The site studied here poses two chemical problems side by side. One loop of the target offers a run of mostly nonpolar side chains, among them leucine, tryptophan, valine, proline and phenylalanine, which ask to be covered by something equally greasy. Close by lie arginines, aspartates and histidines, which ask for opposite charge or for hydrogen bonds. A small binder has to serve both, and each residue it spends on one is not available for the other.

The target is a MOSC domain-containing protein from Pseudomonadota, and the binder is a 66-residue miniprotein. All structures and outcomes below are computed: they say how good an interface looks to a model, and no experiment stands behind them.

Target sequence: MSEIGKVVSVHIGTRDDMSKQSHSEVKVDHDGFEGDNHQGHTRTAYEGDKDPEGTVRRNERQWSGVSFEELVEVTQSLGISSPLLAEDLGANLCISGIEQFSALPGGTRLKFSSGAILCIAEFNPPCMDMGEKLSGMYKKADGGAFEARDFVLAAKRRRGVVGVVDVPGTISEGDEVVVERLWVPDF

Starting binder sequence: MAKEKLLIAKYKREGTDDSLTIIFEIKNQEEAYQAVLEAQAIQRELRYESGSPWDLELKAEPKKEN

Predicted structure:
């Protein structure tokens, strides 16, 4: 039953320090979301990455996706007066209707009604930098601020996933998405 | 120790007779998982390099003749 979801929204952005912009639909190609700043077949390893900084490696972070329901949980946990928006998290994709979206394992495929297929690489851990950004944009219901650490704690296992594109296509607001689990042989 | 298995990844370029087979030796469940992920990554690389989609078929078999 929880293996079918719906695209709530899709977003493209050219800068990490700004929120992404919503679109009614986006094209994905084998490099990622067209026009997005994370698009690329390869990426350069950053400081603190698994590879030494500057190493060219496969880009397993071509897109980021979040769960609408998990963002509601983060909103409630932070006590902020307005709903936390996926585009403010820099996400390309917001999906509803999939339980424990951030817990979907690497290799899981998201199959869209248009024929596009995305593959999850890994969960997306919340970070202090995003917490700082959001604390400057959102206020608690009592008018006070939350701390960046509060975001990291609230968004643990609720910050979504990152991945790659398996099959190009178009992803539109309202599209149905089917979760396909990875087949792995028993050992 | 559990007996080793082979993960056999067969790739076929759509619309052609081009094909490729890659065999992974797997010794435990974690290696099986990682081999499947790598087989998928290779499928994406084949598409990128050739400009064409490639089908992937995965099968597991006991390692014969040990």
């Amino acid at each position: 039953m929880s293996e079918i979801g719906k695209v709530v929204s899709v977003h493209i952005g050219t800068r990490d320090d700004m929120s992404k912009q919503s679109h009614s639909e986006v094209k994905v190609d084998h490099d990622g979301f067209e026009g997005d700043n994370h698009q690329g077949h390869t990426r350069t390893a950053y400081e603190g990455d698994k590879d030494p900084e500057g190493t060219v490696r496969r880009n397993e972070r071509q897109w980021s996706g979040v769960s609408f329901e998990e963002l509601v949980e983060v909103t409630q946990s932070l006590g902020i007066s307005s709903p936390l928006l996926a585009e403010d998290l820099g996400a390309n994709l917001c999906i509803s209707g999939i339980e424990q979206f951030s817990a979907l394992p690497g290799g899981t495929r998201l199959k869209f009604s248009s024929g596009a297929i995305l593959c999850i690489a890994e969960f997306n851990p919340p970070c202090m930098d995003m917490g700082e950004k959001l604390s400057g944009m959102y206020k608690k219901a009592d008018g006070g601020a939350f701390e960046a650490r509060d975001f990291v704690l609230a968004a643990k296992r609720r910050r979504g996933v990152v991945g790659v594109v398996d099959v190009p296509g178009t992803i539109s607001e309202g599209d149905e998405v089917v979760v396909e689990r990875l087949w792995v042989p028993d050992f | 120790m559990a007996k080793e298995k082979l993960l056999i990844a067969k790739y076929k370029r759509e619309g052609t007779d081009d094909s490729l087979t890659i065999i992974f030796e797997i010794k435990n469940q974690e290696e099986a998982y990682q081999a499947v992920l790598e087989a998928q990554a290779i499928q994406r690389e084949l598409r990128y390099e050739s400009g064409s989609p490639w089908d992937l078929e995965l099968k597991a078999e006991p390692k014969k003749e040990n």

In the starting model, the binder's long helix, from about Gln29 to Tyr48, crosses the site. Its early part lies near the target's Leu182 to Phe187 loop, and its later part reaches the target's Arg58, His41 and Asp166. Binder strand residues Lys5, Leu7, Leu58 and Ala60 also meet the 182–187 loop. This binder is the first reference, and each design below is compared with the reference of its moment.

The first design carries two mutations, Gln29 to Met and Gln40 to Phe, and is predicted to bind far worse than the reference. In the reference, Gln29 at the start of the helix hydrogen-bonds to the backbone of the target's Pro185 and Phe187, while Gln40 makes only light contact around target Leu182 and Arg109. With both changed, the model finds no dependable way to dock the binder. Methionine cannot replace the side-chain hydrogen bonds of Gln29, which may be part of the cause, but the two mutations are not separated here. The reference stays.

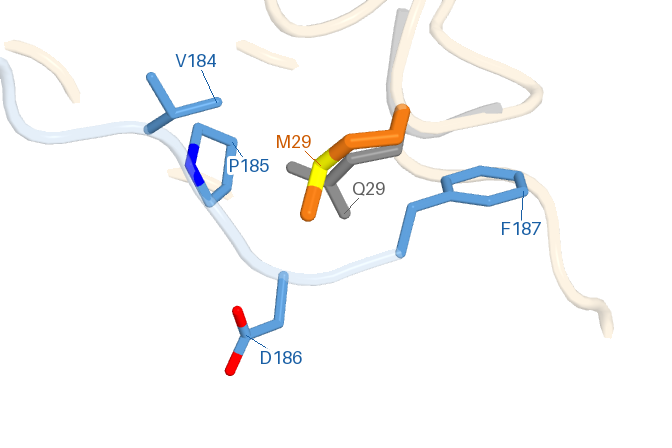
Gln29 to Met on the binder, laid onto the earlier design's pose, with the target's Val184, Pro185, Asp186 and Phe187; old side chain gray, new one orange, target residues blue. Dashes in these pictures mark polar contacts in a single prediction; some don't hold up in repeat predictions, and the text doesn't count them.

The next design has a single mutation, Leu58 to Glu, and it falls far behind the reference in the prediction. Leu58 sits on the binder's third strand and covers the target's Trp183. Once it is glutamate, the docked arrangement can no longer be predicted with confidence. A likely reason is that a charged side chain is a poor match for a large aromatic ring. The reference is unchanged.

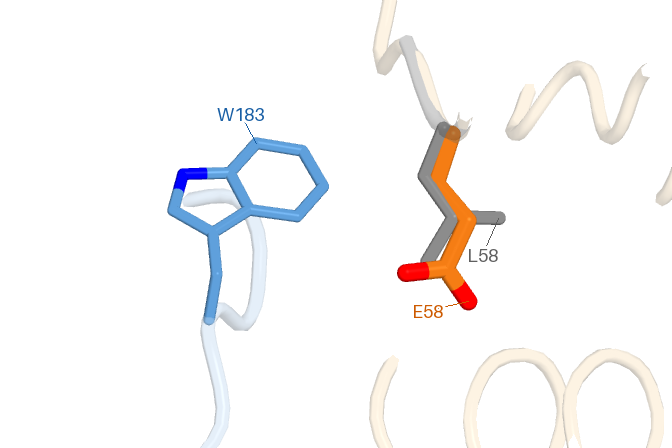
Leu58 to Glu, laid onto the earlier design's pose, with the target's Trp183.

Glu4 to Leu, in the loop before the first strand, is also far inferior by the score. This is harder to read, because Glu4 has only a slight contact with the target's Phe187, and a leucine near a phenylalanine sounds reasonable. Yet the model loses its confident placement of the binder. The contacts do not explain why, and the reference stays as it was.

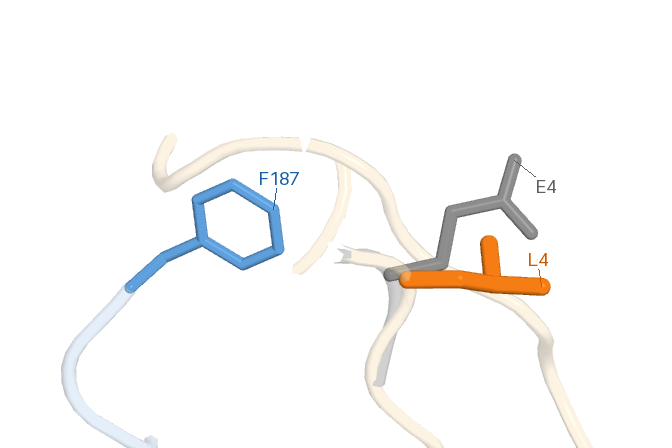
Glu4 to Leu, laid onto the earlier design's pose, with the target's Phe187.

Two mutations come together in the next design, Lys3 to Arg and Leu37 to Ile, and the prediction barely moves. Residue 3, in the loop at the binder's start, touches target Phe187 only lightly before and after. Residue 37, on the helix, rests against target Leu182 in both forms. Each swap preserves the character of the side chain, positive in one case and nonpolar in the other, which fits the level result. The reference is kept.

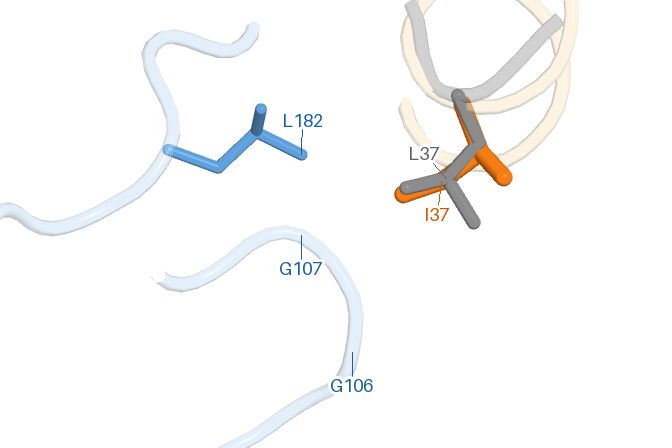
Leu37 to Ile on the binder's helix, with the target's Gly106, Gly107 and Leu182.

Gln40 to Phe now appears alone, and it is predicted to bind worse than the reference. The new ring settles against the target's Leu182, but the light contacts of Gln40 with target Gly107, Arg109 and Cys119 go. Elsewhere, binder Leu7 loses its contact with target Pro185, and Leu58 its contact with Trp183. The gain in greasy contact apparently does not pay for these losses. The drop is smaller than when Gln29 to Met was also present, which suggests that the methionine did harm of its own. The reference is retained.

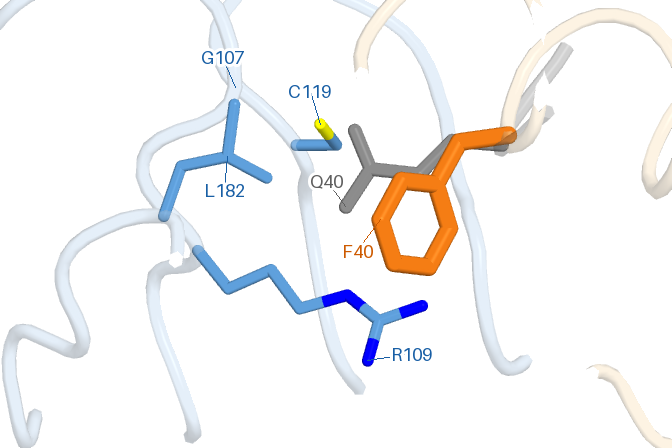
Gln40 to Phe, with the target's Gly107, Arg109, Cys119 and Leu182.

Tyr33 to Ala, in the first half of the helix, brings a predicted loss. Tyr33 hydrogen-bonds to the backbone of the target's Gly106 and lies against Leu182 and Val184; alanine keeps only the contact with Val184. Binder Val36, Gln43 and Arg47 pick up new contacts, but these do not make up the difference. The simplest inference is size and polarity: alanine has neither the ring nor the hydroxyl. The reference does not change.

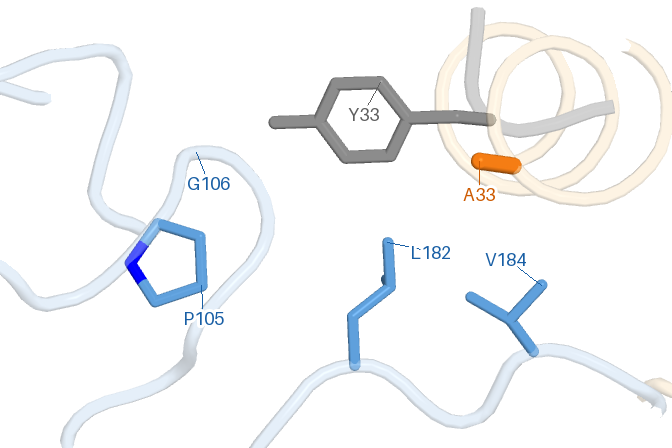
Tyr33 to Ala, with the target's Pro105, Gly106, Leu182 and Val184.

The first strand is changed at two places at once, Lys5 to Tyr and Leu7 to Glu, and the design is predicted to bind far worse. Lys5 hydrogen-bonds to the backbone of target Asp186 and lies along Phe187, while Leu7 covers Trp183 and Pro185. With both replaced, no reliable docking is predicted. Putting a charge where leucine met nonpolar side chains is a plausible contributor, but the pair cannot be divided into separate effects. The reference remains.

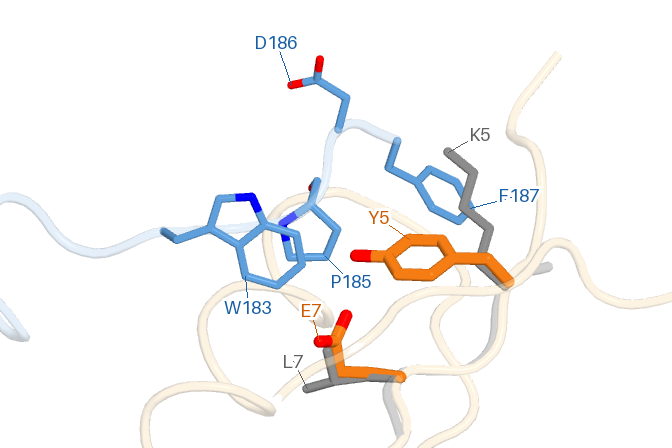
Lys5 to Tyr and Leu7 to Glu, laid onto the earlier design's pose, with the target's Trp183, Pro185, Asp186 and Phe187.

Arg47 to Glu, near the end of the helix, leaves the prediction about level with the reference, even though it reverses a charge. Arg47 only grazes target Asp166, and Glu47 only grazes Asp166 and His30. A side chain with so little contact probably has little to lose. The reference is carried on as before.

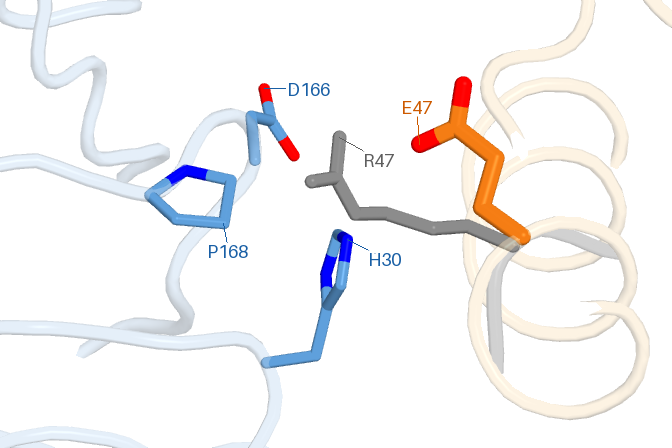
Arg47 to Glu, with the target's His30, Asp166 and Pro168.

One residue further along, Tyr48 to Arg comes out ahead in the prediction and becomes the new reference. Tyr48 lies against the target's His30 and His41. Arg48 keeps both contacts and adds a salt bridge with Asp31 and a hydrogen bond to His41. Binder Gln40, Gln43 and Arg44 also gain contacts, while Leu7 loses Trp183 and Glu45 its hydrogen bond to His41. The positive charge beside an aspartate is the likely benefit.

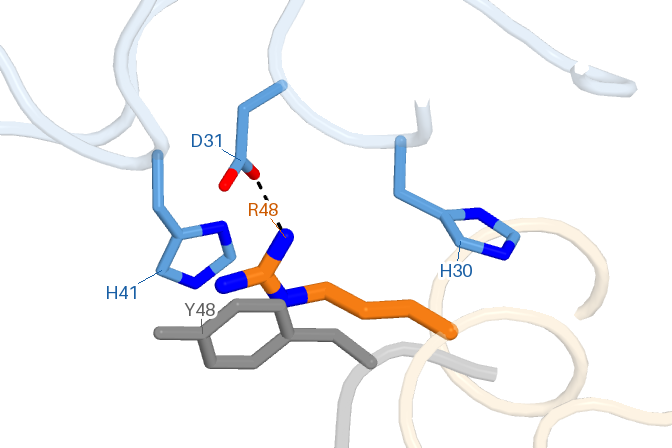
Tyr48 to Arg, with the target's His30, Asp31 and His41.

The same position is changed again, Arg48 to Asn, and this design is predicted to bind worse than the new reference. Asparagine still hydrogen-bonds to and touches target His41, but it no longer reaches His30 and has no charge to pair with Asp31. Arg47 finds new contacts with His30 and the backbone of Val165, while Gln40, Gln43 and Arg44 each lose one. Asparagine is shorter and neutral, which fits the loss. Arg48 stays in the reference.

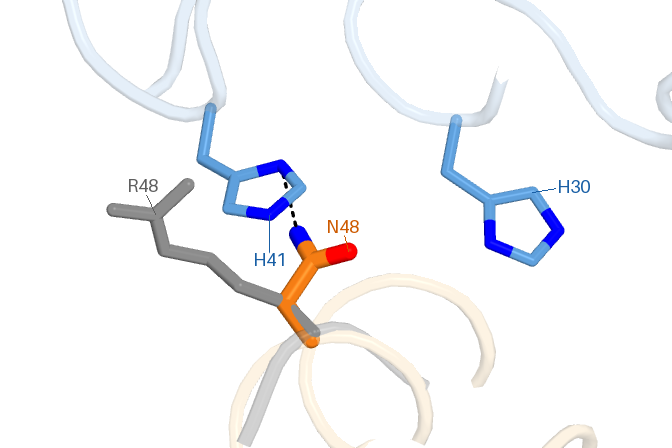
Arg48 to Asn, the old binder laid onto the new pose, with the target's His30 and His41.

Asn28 to Tyr and Gln40 to Trp are made together, and by the score the result is a near tie. Asn28, in the loop before the helix, has only a light touch on target Phe187, and Tyr28 holds no steady contact at all. Trp40 stays against Arg109 but gives up the hydrogen bond to the backbone of Gly107 and the contact with Leu182. Nearby binder residues trade some contacts for others around the target's Pro185 to Phe187. Gains and losses may cancel, but neither mutation can be judged alone. The reference holds.

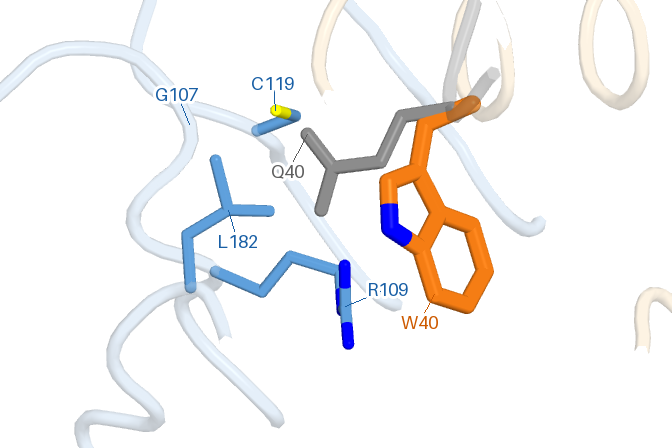
Gln40 to Trp, with the target's Gly107, Arg109, Cys119 and Leu182.

Another pair, Ile26 to Phe on the second strand and Arg47 to Tyr on the helix, is superior by the score and becomes the reference. Ile26 rests on target Phe187; Phe26 covers Pro185 as well. Arg47 sits near target Arg109, a like charge, whereas Tyr47 lies against His30, Val167 and Pro168. Both changes put an aromatic ring among nonpolar or aromatic neighbors, a reasonable source of the gain, though the share of each is unknown.

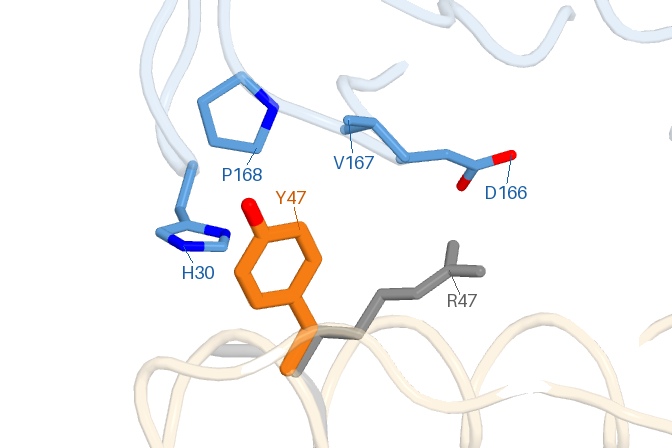
Arg47 to Tyr, with the target's His30, Asp166, Val167 and Pro168.

Lys59 to Met, on the third strand, gives a predicted result that is hard to tell from the reference. Either side chain has only marginal contact with the target's Trp183, so swapping a charge for a nonpolar group changes little at the interface. The reference stays in place.

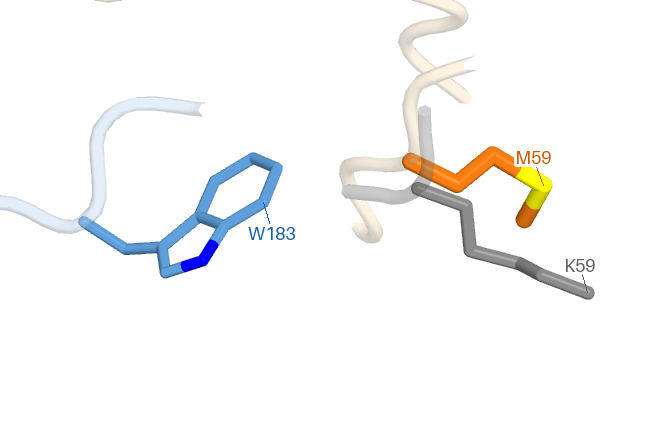
Lys59 to Met, with the target's Trp183.

Asn28 to Ser is likewise predicted to be on a par with the reference. Both residues are small and polar, and both just reach the target's Phe187. The mutation is not carried forward.

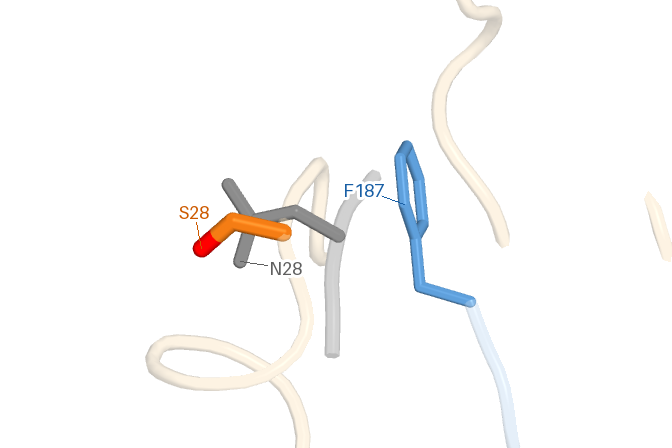
Asn28 to Ser, with the target's Phe187.

Val36 to Ser, in the middle of the helix, yields a predicted gain, and the design becomes the reference. Val36 touches only the target's Leu182. Ser36 touches Leu182 and Val184 and also hydrogen-bonds to the backbone of Trp183, while Gln40 gains contact with Gly107. Serine's hydroxyl offers something valine cannot, a hydrogen bond to exposed backbone, and that probably matters here.

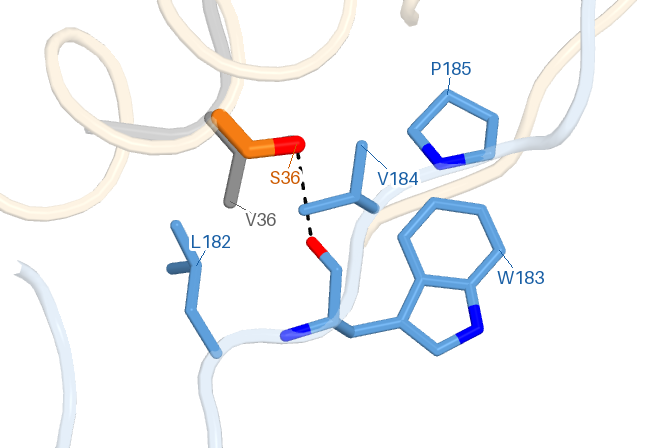
Val36 to Ser, with the target's Leu182, Trp183, Val184 and Pro185.

Lys3 to Gln makes no real difference to the prediction. Residue 3 meets target Phe187 only at its edge in either form, so losing the positive charge seems to cost little. Gln40 loses its contact with Gly107, with no clear effect on the outcome. The reference keeps Lys3.

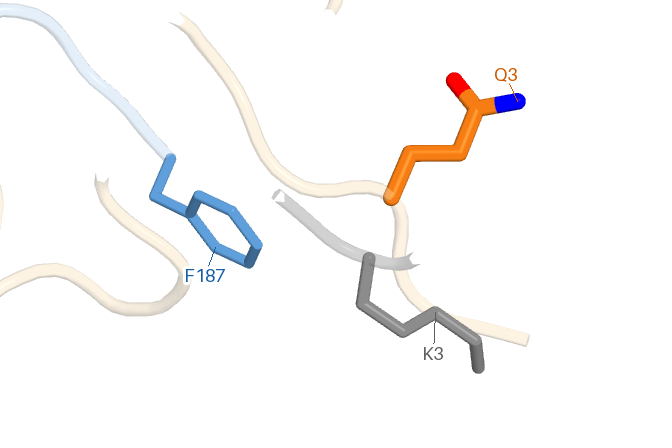
Lys3 to Gln, with the target's Phe187.

Arg44 to Lys, on the later part of the helix, is predicted to bind far worse than the reference. Arg44 forms a salt bridge with target Asp166 and lies against Val164. Lysine has the same charge, yet the model no longer settles on a docked arrangement. Charge alone therefore seems not to be enough, and arginine's larger, flatter end group may matter, but the contacts do not account for so large a drop. The reference is not replaced.

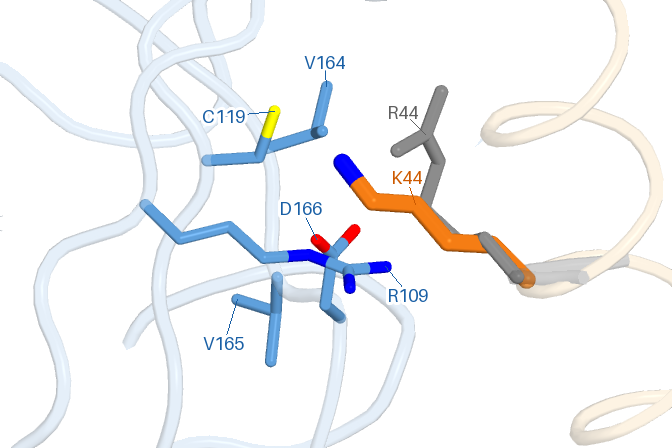
Arg44 to Lys, laid onto the earlier design's pose, with the target's Arg109, Cys119, Val164, Val165 and Asp166.

The best design overall is therefore the one that combines Tyr48 to Arg, Ile26 to Phe, Arg47 to Tyr and Val36 to Ser. It is predicted to bind far better than the starting binder, with a confidently modelled interface.

Best binder sequence: MAKEKLLIAKYKREGTDDSLTIIFEFKNQEEAYQASLEAQAIQRELYRESGSPWDLELKAEPKKEN

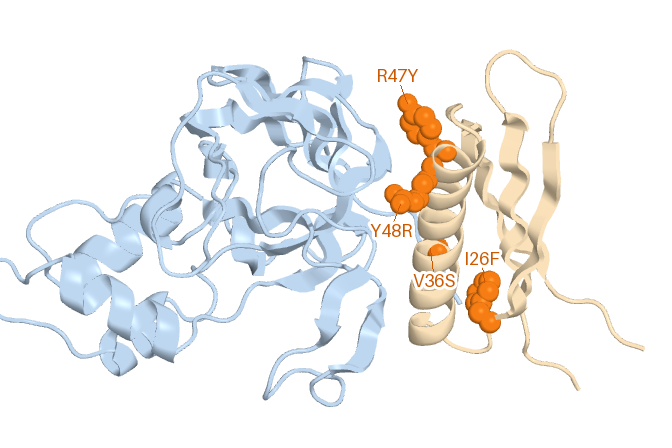
The whole complex, target in pale blue and binder in pale orange, with the side chains that differ from the start shown as orange spheres.

What does this target want from a binder? Along its 182–187 loop, the predictions favor nonpolar cover combined with hydrogen bonds to the backbone. Leu58 should stay nonpolar, since glutamate there is heavily penalized, and Leu7 probably should too, though it was changed only together with Lys5. Position 37 appears to accept leucine or isoleucine. Tyr33 earns its place with both ring and hydroxyl, Ser36 does better than valine, and Gln29 looks valuable for its hydrogen bonds, although its replacement was never tried alone. Gln40 is preferred to phenylalanine; tryptophan there was tried only alongside another mutation, with no net change.

Toward the end of the helix, charge and shape count. Arg48, facing Asp31, is favored over tyrosine and asparagine, and Arg44, facing Asp166, should not become lysine. Tyr47 and Phe26 look favorable as a pair, with their separate contributions open. Gln43 and Glu45, which meet target Arg109 and Arg58 in the best model, were never varied, so their worth is only suggested.

The predictions advise against placing a charge over Trp183, trimming Tyr33, or assuming that more greasy surface always helps, as Phe40 and the unexplained loss with Leu4 show. Positions 3, 28 and 59, at the margin of the interface, tolerate the changes tried there, so they offer room to tune other properties but little expected gain in binding.